A site that mixes charged side chains, exposed backbone and small hydrophobic patches poses a chemical problem: a binder must cover the greasy parts while replacing the hydrogen bonds that polar groups make with water. Here that site lies on human HMCES, a protein that shields abasic sites in DNA, and the binder is a nanobody. Every structure and binding outcome below is computed, not measured.

Target sequence: CGRTSCHLPRDVLTRACAYQDRRGQQRLPEWRDPDKYCPSYNKSPQSNSPVLLSRLHFEKDADSSERIIAPMRWGLVPSWFKESDPSKLQFNTTNCRSDTVMEKRSFKVPLGKGRRCVVLADGFYEWQRCQGTNQRQPYFIYFPQIKTEKSGSIGAADSPENWEKVWDNWRLLTMAGIFDCWEPPEGGDVLYSYTIITVDSCKGLSDIHHRMPAILDGEEAVSKWLDFGEVSTQEALKLIHPTENITFHAVSSVVNNSRNNTPECLAPV

Starting nanobody: EVQLVESGGRLVRTGGSLRLSCAASGLTFSSYAMGWFRQAPGKEREVVAAISRSGGSTWHADFVKGRFTISRDNAKNTVYLQMNSLKPEDTAVYYCAADWGYSWYSPEYDYWGQGTQVTVSS

Predicted starting complex, target first:
């Protein structure tokens, strides 16, 4: 998984993240660093995307079931990294394989500190290799969306009214992530960065690609992954598995160029 | 200064029971997950049990499941390990440890006690 869409305006995104805390009280996540949120139909590694994490990471006595939403850099930068420029990291941290997470120090250490996050997206893109050619067919992959008579279609979201019909009640994709905190050696703000955990693809996606992000399907899974105060690392890892509750459609090659940030990136073809 | 002080370790017979205590000071105890670890001579330190900061979630290693019970009293800043049906294989130094992240990777726990010796005779 190396490309996502996360294009909702901040207020729409925030409302889509409404949740209940451990006591059943309805809440919205509280933002940190909202100015770093850069919505786009076409997010790539090294860009910032919003993640959910427990308030307990920021407030010593907080209820660990309360959620913060914050933009973080895609591509985990380990806390021990010594160079001044994160782009000089010698290994790829865009994804973390679930079957080796406990063998890779860059992921095992922050995971053991409870640094679990939920990576938010409209959905993600994958490229299917076509037999006998170098061409690859991109697909947009996302949760099945509940249709109502007022629902719009993805391809018709070219006006404010049509956009709202599609996106105002969109169910965001929720992927399991690990984050770390890196202090630049020359000073400055702490860098928060994340990796997306991957698993073998479910049967429904196996013809597109052999790997998929670890998807947290439903509020119970999301709550348990986030709540490092009450859900141990080992219990949380039981949430990491493929899901069949996923749908997709083919998209045009416009998405191939990561500089293209238009609705065409995710429009069905 | 954070201190974790274990007590209650002693010699007991096979089949006996023992309760270990670990008193914490210098930290906000209710903010930390707690664990009990053990180390027998010549062996690596291993996790025995862990408990969440509220006490609402516990975990026990399979080799002690049904015999040992971790608990905590946040008002007294103390974590306990009730050890029943003791076997000679349970002979070890037992350590309590505190960790922010609620994990049981022994090198990464934030604070450690000095240990208390438990010896189980045949």
């Amino acid at each position: 998984c190396g490309r996502t869409s996360c294009h909702l305006p901040r207020d729409v995104l925030t409302r889509a993240c409404a949740y209940q805390d451990r006591r059943g009280q309805q809440r919205l996540p509280e933002w940190r660093d909202p100015d770093k949120y850069c919505p786009s139909y076409n997010k790539s590694p090294q860009s910032n995307s919003p993640v959910l994490l427990s308030r307990l990471h920021f407030e010593k006595d907080a209820d660990s079931s309360e959620r913060i939403i914050a933009p973080m850099r895609w591509g985990l930068v380990p806390s021990w990294f010594k160079e001044s420029d994160p782009s000089k990291l010698q290994f790829n941290t865009t994804n973390c394989r679930s079957d080796t997470v406990m063998e890779k120090r860059s992921f095992k250490v922050p995971l053991g500190k409870g640094r679990r996050c939920v990576v938010l997206a409209d959905g993600f893109y994958e490229w299917q290799r076509c037999q006998g050619t170098n061409q690859r067919q991109p697909y947009f992959i996302y949760f099945p969306q509940i249709k109502t008579e007022k629902s719009g279609s993805i391809g018709a979201a070219d006006s404010p009214e049509n956009w709202e019909k599609v996106w105002d009640n969109w169910r965001l994709l929720t992927m399991a992530g690990i984050f770390d905190c890196w202090e630049p050696p020359e000073g400055g703000d702490v860098l928060y960065s994340y990796t997306i955990i991957t698993v073998d693809s479910c049967k429904g996606l196996s013809d597109i690609h052999h790997r998929m992000p670890a998807i947290l399907d439903g509020e119970e899974a999301v709550s348990k992954w986030l709540d490092f105060g009450e859900v141990s690392t080992q219990e949380a890892l039981k949430l990491i598995h493929p899901t069949e509750n996923i749908t997709f459609h083919a998209v045009s090659s416009v998405v191939n160029n990561s500089r293209n940030n238009t609705p065409e990136c995710l429009a069905p073809v | 200064e954070v201190q974790l002080v274990e007590s209650g370790g002693r010699l007991v017979r096979t089949g006996g029971s023992l309760r270990l205590s670990c008193a914490a000071s210098g930290l906000t105890f209710s903010s930390y997950a707690m664990g009990w670890f053990r180390q027998a001579p010549g062996k690596e330190r291993e996790v025995v049990a862990a408990i969440s900061r509220s006490g609402g979630s516990t975990w026990h290693a399979d080799f002690v499941k049904g015999r040992f019970t971790i608990s905590r009293d946040n008002a007294k800043n103390t974590v306990y390990l009730q050890m029943n049906s003791l076997k000679p294989e349970d002979t070890a130094v037992y350590y309590c440890a505190a960790d922010w992240g609620y994990s049981w990777y022994s090198p990464e726990y934030d604070y450690w006690g000095q240990g208390t010796q438990v010896t189980v005779s045949s």

Numbering runs sequentially along each chain, not by an antibody scheme. All edits are to the nanobody, and each trial modifies the incumbent, the best design so far.

In CDR2, Arg53 rests against target Leu56 and Gly229. Is Arg53Leu predicted to compromise binding? Yes, and arginine stays. Leucine keeps Gly229 and adds a backbone hydrogen bond there, but loses Leu56, perhaps because it is too short.

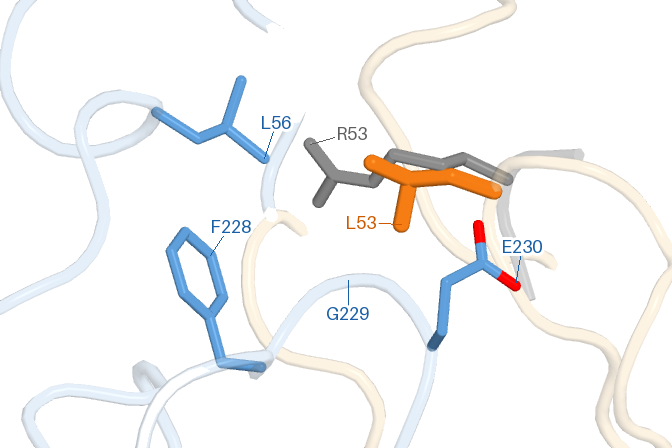
Arg53Leu near target Leu56 and Gly229, with the old side chain gray, the new one orange and target residues blue. Throughout, dashed lines are the polar contacts of just the one model drawn; the discussion ignores those that don't recur across predictions.

In CDR3, Gly101 grazes target Lys113 and Phe228, while Trp104 contacts target Ser232 and hydrogen-bonds to Gln234. Would Gly101Ala + Trp104Leu outcompete the incumbent? No, it is predicted to lose. Alanine settles against Lys113 and Phe228, but leucine retains only packing with Gln234, and binder Tyr102 loses its backbone bond to target Thr233. Those losses may outweigh the gains.

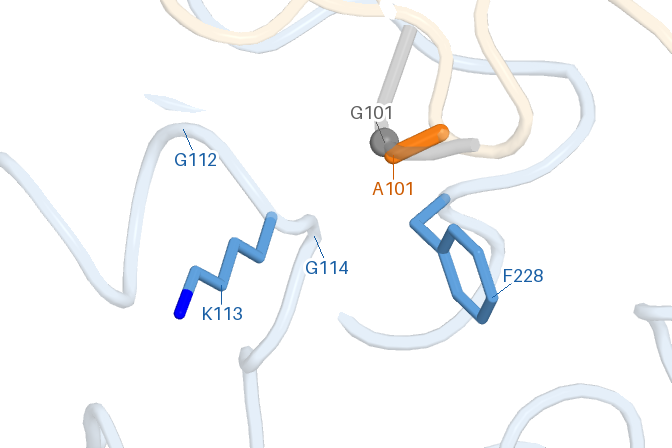
Gly101Ala beside target Lys113 and Phe228.

Between those positions, Ser103 lies against target Gly112. Is Gly101Ala + Ser103His + Trp104Leu a predicted improvement or regression? A regression. Histidine only skims the surface, and binder Tyr105 leaves target Met102 and Gly112. New hydrogen bonds elsewhere apparently do not compensate.

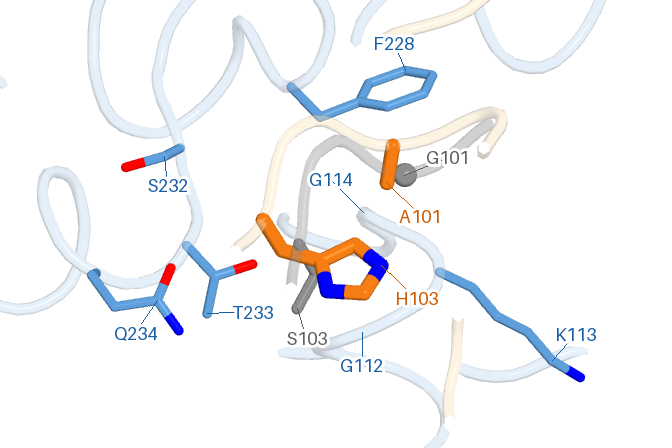
Gly101Ala and Ser103His with target Gly112, Lys113 and Thr233.

Trp100 nestles against target Leu56, Lys60 and Phe228. Ser103 meets target Gly112, Pro107 has no stable partner, and Glu108 brushes target Val109. Is Trp100Phe + Ser103His + Pro107Asp + Glu108Ala expected to weaken binding? Yes. Histidine hydrogen-bonds to the Gly112 backbone, but phenylalanine misses Lys60, binder Trp104 loses its bond to target Gln234, and binder Arg53 approaches the like charge of target Arg22. Any of these could contribute.

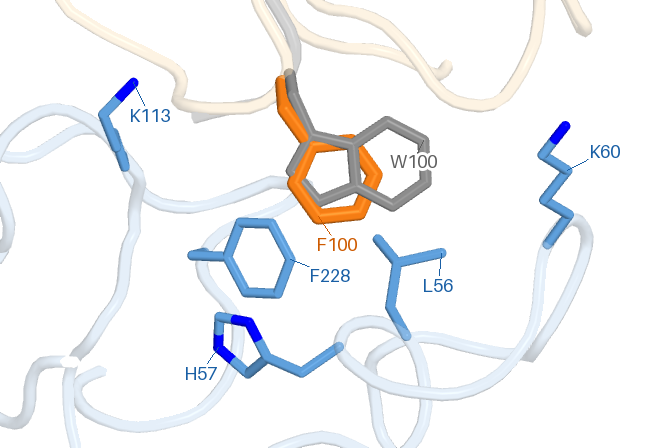
Trp100Phe among target Leu56, Lys60 and Phe228.

Would Trp100Tyr alone, replacing that same ring against target Leu56, Lys60 and Phe228, outcompete the incumbent? No, it is predicted to lose badly, so the starting design remains. The variant cannot be placed reliably, leaving no contacts to explain the result. A smaller ring may lack support in this version of the loop.

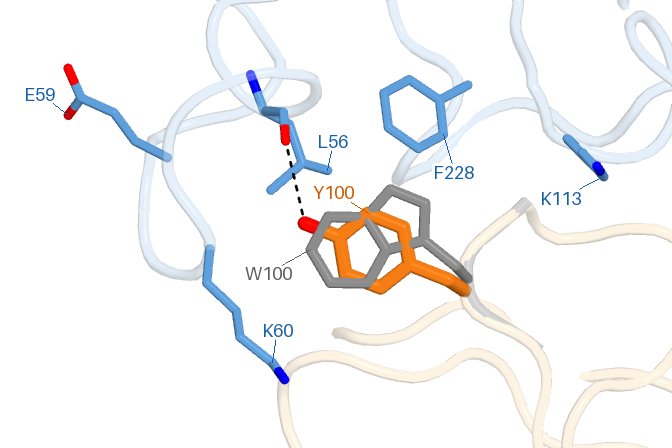
Trp100Tyr with target Leu56, Lys60 and Phe228.

Ser30 in CDR1 has no lasting contact, Asp99 grazes target Gly112, Trp100 occupies its patch, and Tyr105 covers target Met102, Lys108 and Gly112. Does Ser30Asn + Asp99Asn + Trp100Phe + Tyr105Glu improve or worsen modelled binding? It improves it and becomes the incumbent. Asn30 hydrogen-bonds to target Asp61, and Asn99 to the Gly112 backbone. Phe100 keeps tryptophan's partners, while Glu105 moves against target Gln234. Unlike aspartate, asparagine can donate a hydrogen bond to a carbonyl, a plausible benefit that this combination cannot isolate.

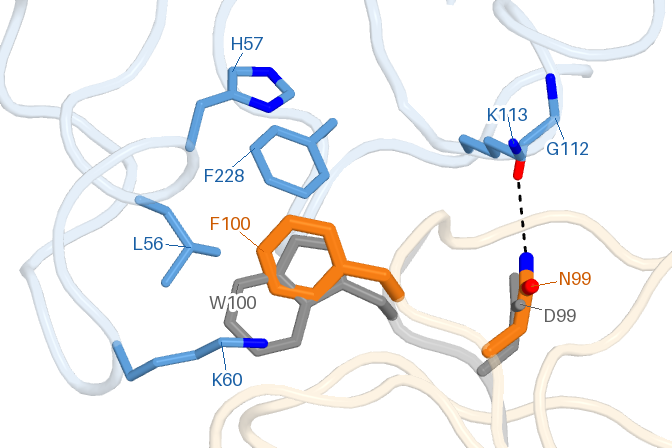
Trp100Phe and Asp99Asn with target Leu56, Gly112 and Phe228.

Ser54 hydrogen-bonds to target Glu230, and Tyr102 lies along target Glu230, Val231 and Ser232. Glu105 meets target Gln234, while Ser106 and Glu108 skim target Gly112 and Val109. Is Ser54Met + Tyr102Thr + Glu105Tyr + Ser106His + Glu108Arg predicted to compromise binding? Yes, severely. No dependable arrangement emerges. Removing the Tyr102 ring or Ser54 hydroxyl could be responsible, but the edits cannot be separated.

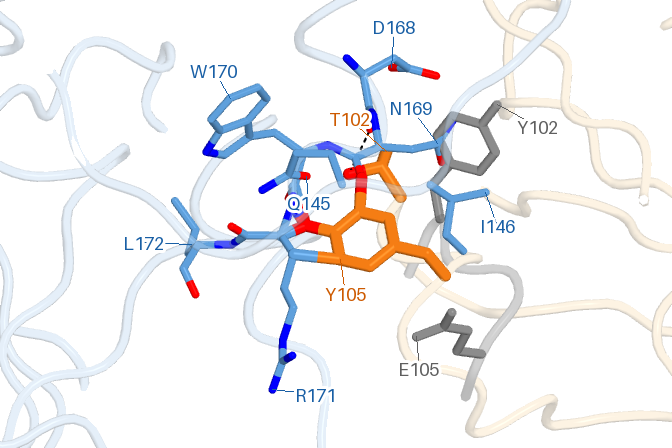
Tyr102Thr and Glu105Tyr, with the incumbent superposed on the variant, near target Gln145, Trp170 and Arg171.

Arg53 touches target Leu56 and Gly229 and bonds to the target's Ala62 backbone. Ser54 holds target Glu230, Glu105 meets target Gln234, and Pro107 is unengaged. Would Arg53Met + Ser54Asn + Glu105Thr + Pro107Ala outcompete the incumbent? Plausibly not; they look evenly matched in the prediction, and the incumbent stays. Methionine reaches Leu56 and asparagine still bonds to Glu230, suggesting that reach at 53 and hydrogen bonding at 54 matter more than exact identity.

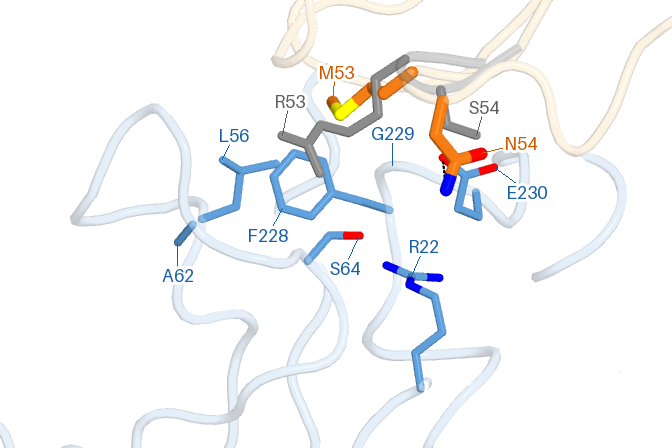
Arg53Met and Ser54Asn near target Leu56, Gly229 and Glu230.

Ser103 now hydrogen-bonds to target Gln234, and Trp104 leans on target Ser232 and Gln234. Ser106, Pro107 and Glu108 make little or no contact. Is Ser103His + Trp104Leu + Ser106Glu + Pro107Asp + Glu108Ala a computed improvement or regression? An improvement, and all are carried forward. His103 fits against target Gly112 and Thr233, hydrogen-bonding to the latter. Leu104 keeps Gln234, Ala108 meets Gly112, and Glu106 stays free. Binder Asp107 and Glu105 form salt bridges with target Lys108. Charge pairing probably helps, though several of these edits appeared in losing combinations, so context seems important.

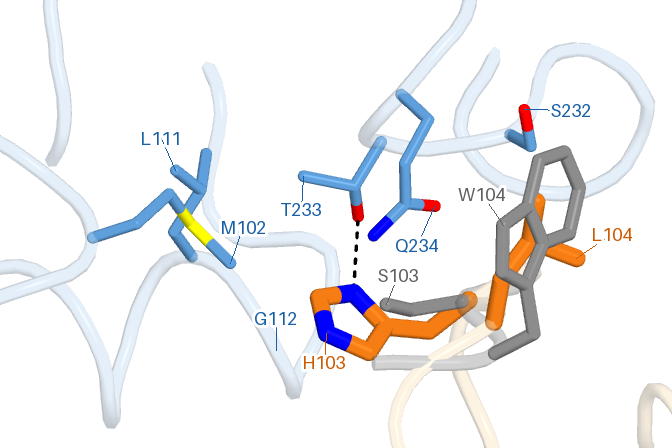
Ser103His and Trp104Leu beside target Gly112, Thr233 and Gln234.

Tyr32 brushes target Lys60, Phe100 contacts target Leu56 and Phe228, Gly101 grazes target Lys113 and Phe228, and Glu105 pairs with target Lys108. Is Tyr32Phe + Phe100Tyr + Gly101Ala + Glu105Asp expected to compromise binding? No, predicted binding strengthens, making this the incumbent. Ala101 presses against Lys113 and Phe228, and Tyr100 keeps Phe228. Phe32 is unengaged, and Asp105 loses the salt bridge. The added methyl may fill a gap, but the contacts do not fully explain the gain. Tyrosine at 100, damaging in the starting loop, is accommodated here.

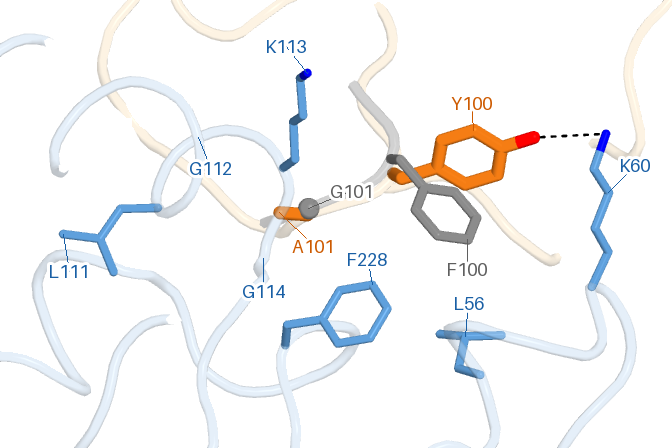
Phe100Tyr and Gly101Ala with target Leu56, Lys113 and Phe228.

Leu27 has no regular partner, and Asp105 only skims target Met102 and Gln234. Would Leu27Phe + Asp105Glu outcompete the incumbent? Probably not; the prediction puts them level, and neither edit is kept. Phe27 remains unengaged. The longer glutamate restores the bridge to target Lys108, which perhaps adds little with binder Asp107 already there.

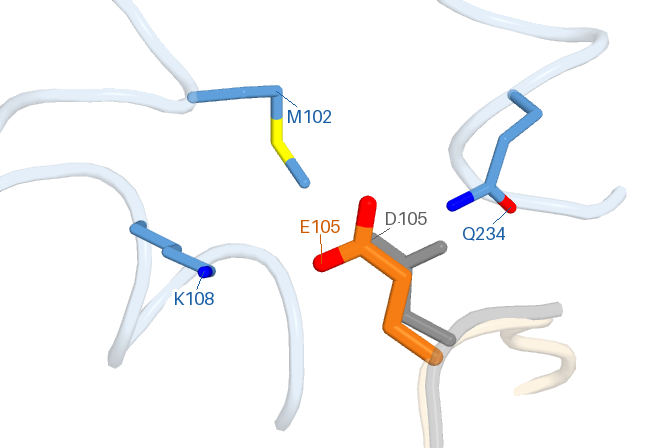
Asp105Glu near target Met102, Lys108 and Gln234.

Asn30 by now only brushes target Asp61. Is Asn30Gly an improvement or a regression in predicted binding? Neither; it performs on par, and asparagine stays. Glycine makes no lasting contact, while binder Thr28 meets target Lys60, suggesting that this side chain is dispensable.

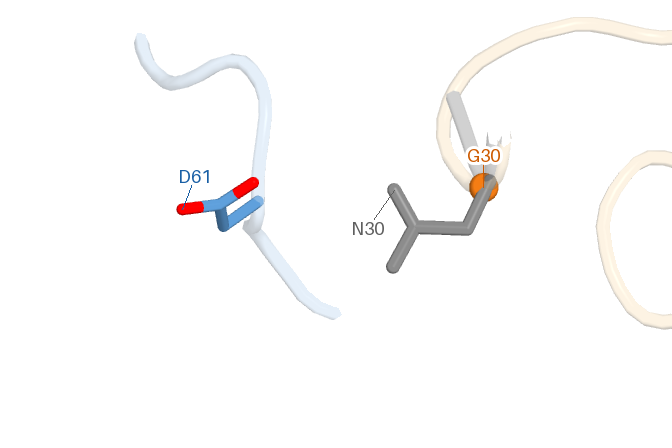
Asn30Gly beside target Asp61.

His103 sits against target Gly112 and Thr233. Does His103Leu compromise modelled binding? Yes, drastically, so histidine stays. The variant has no trustworthy placement. Since serine and histidine are both accommodated here, a branched, nonpolar side chain may be ill suited to the nearby backbone and hydroxyl groups.

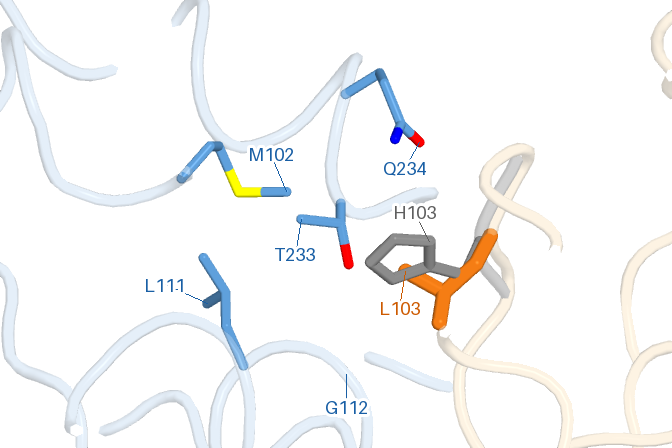
His103Leu with target Gly112, Thr233 and Gln234.

Neither Phe32 nor Asp110 holds a steady contact with the target. Would Phe32Tyr + Asp110Glu outcompete the incumbent? Plausibly yes, by a slight predicted margin, and both are kept. The restored hydroxyl hydrogen-bonds to target Lys60 while Glu110 stays free. Tyrosine is thus the likelier contributor, although neither edit is tested alone.

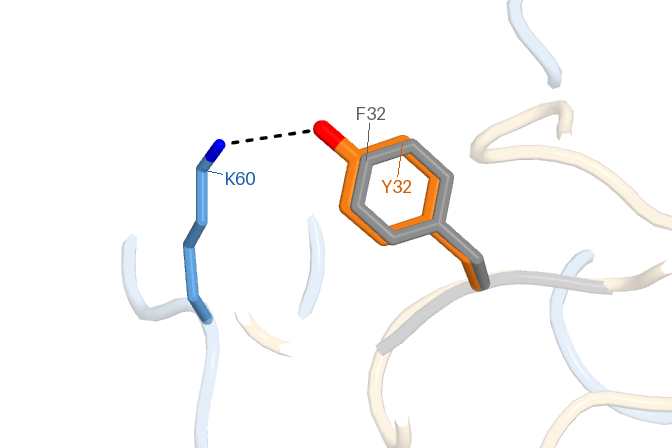
Phe32Tyr beside target Lys60.

This variant is the best overall, with a confidently modelled interface and far better predicted binding than the starting nanobody.

Final sequence: EVQLVESGGRLVRTGGSLRLSCAASGLTFNSYAMGWFRQAPGKEREVVAAISRSGGSTWHADFVKGRFTISRDNAKNTVYLQMNSLKPEDTAVYYCAANYAYHLDEDAYEYWGQGTQVTVSS

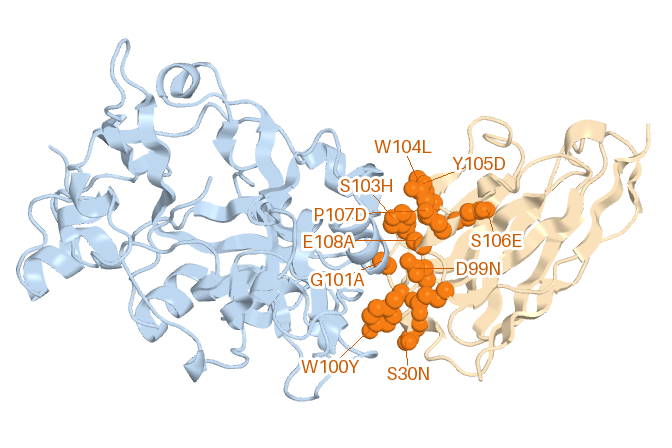
The final complex, with the target pale blue, the binder pale orange and side chains that differ from the start as orange spheres.

The predictions favor a binder whose CDR3 spans the target's Lys108 to Lys113 and Phe228 to Gln234 stretches. That means a hydrogen-bond donor at binder position 99, an aromatic ring at 100 against target Leu56, Lys60 and Phe228, and a small residue at 101. Binder Tyr102 lies along the target and pairs with its backbone, polar His103 sits beside target Thr233, and Leu104 suffices against target Gln234. An acid at binder 107 pairs with target Lys108.

In the other binder loops, they favor Tyr32 near target Lys60, hydrogen-bonding side chains at 52 and 54 for target Glu230, and a long side chain at 53. They disfavor leucine at 53 or 103 and caution against replacing Ser54 and Tyr102 together. Tyr100, Ala101 and Leu104 appear in losing variants of the starting design and also in the best one, so judge each together with the loop around it.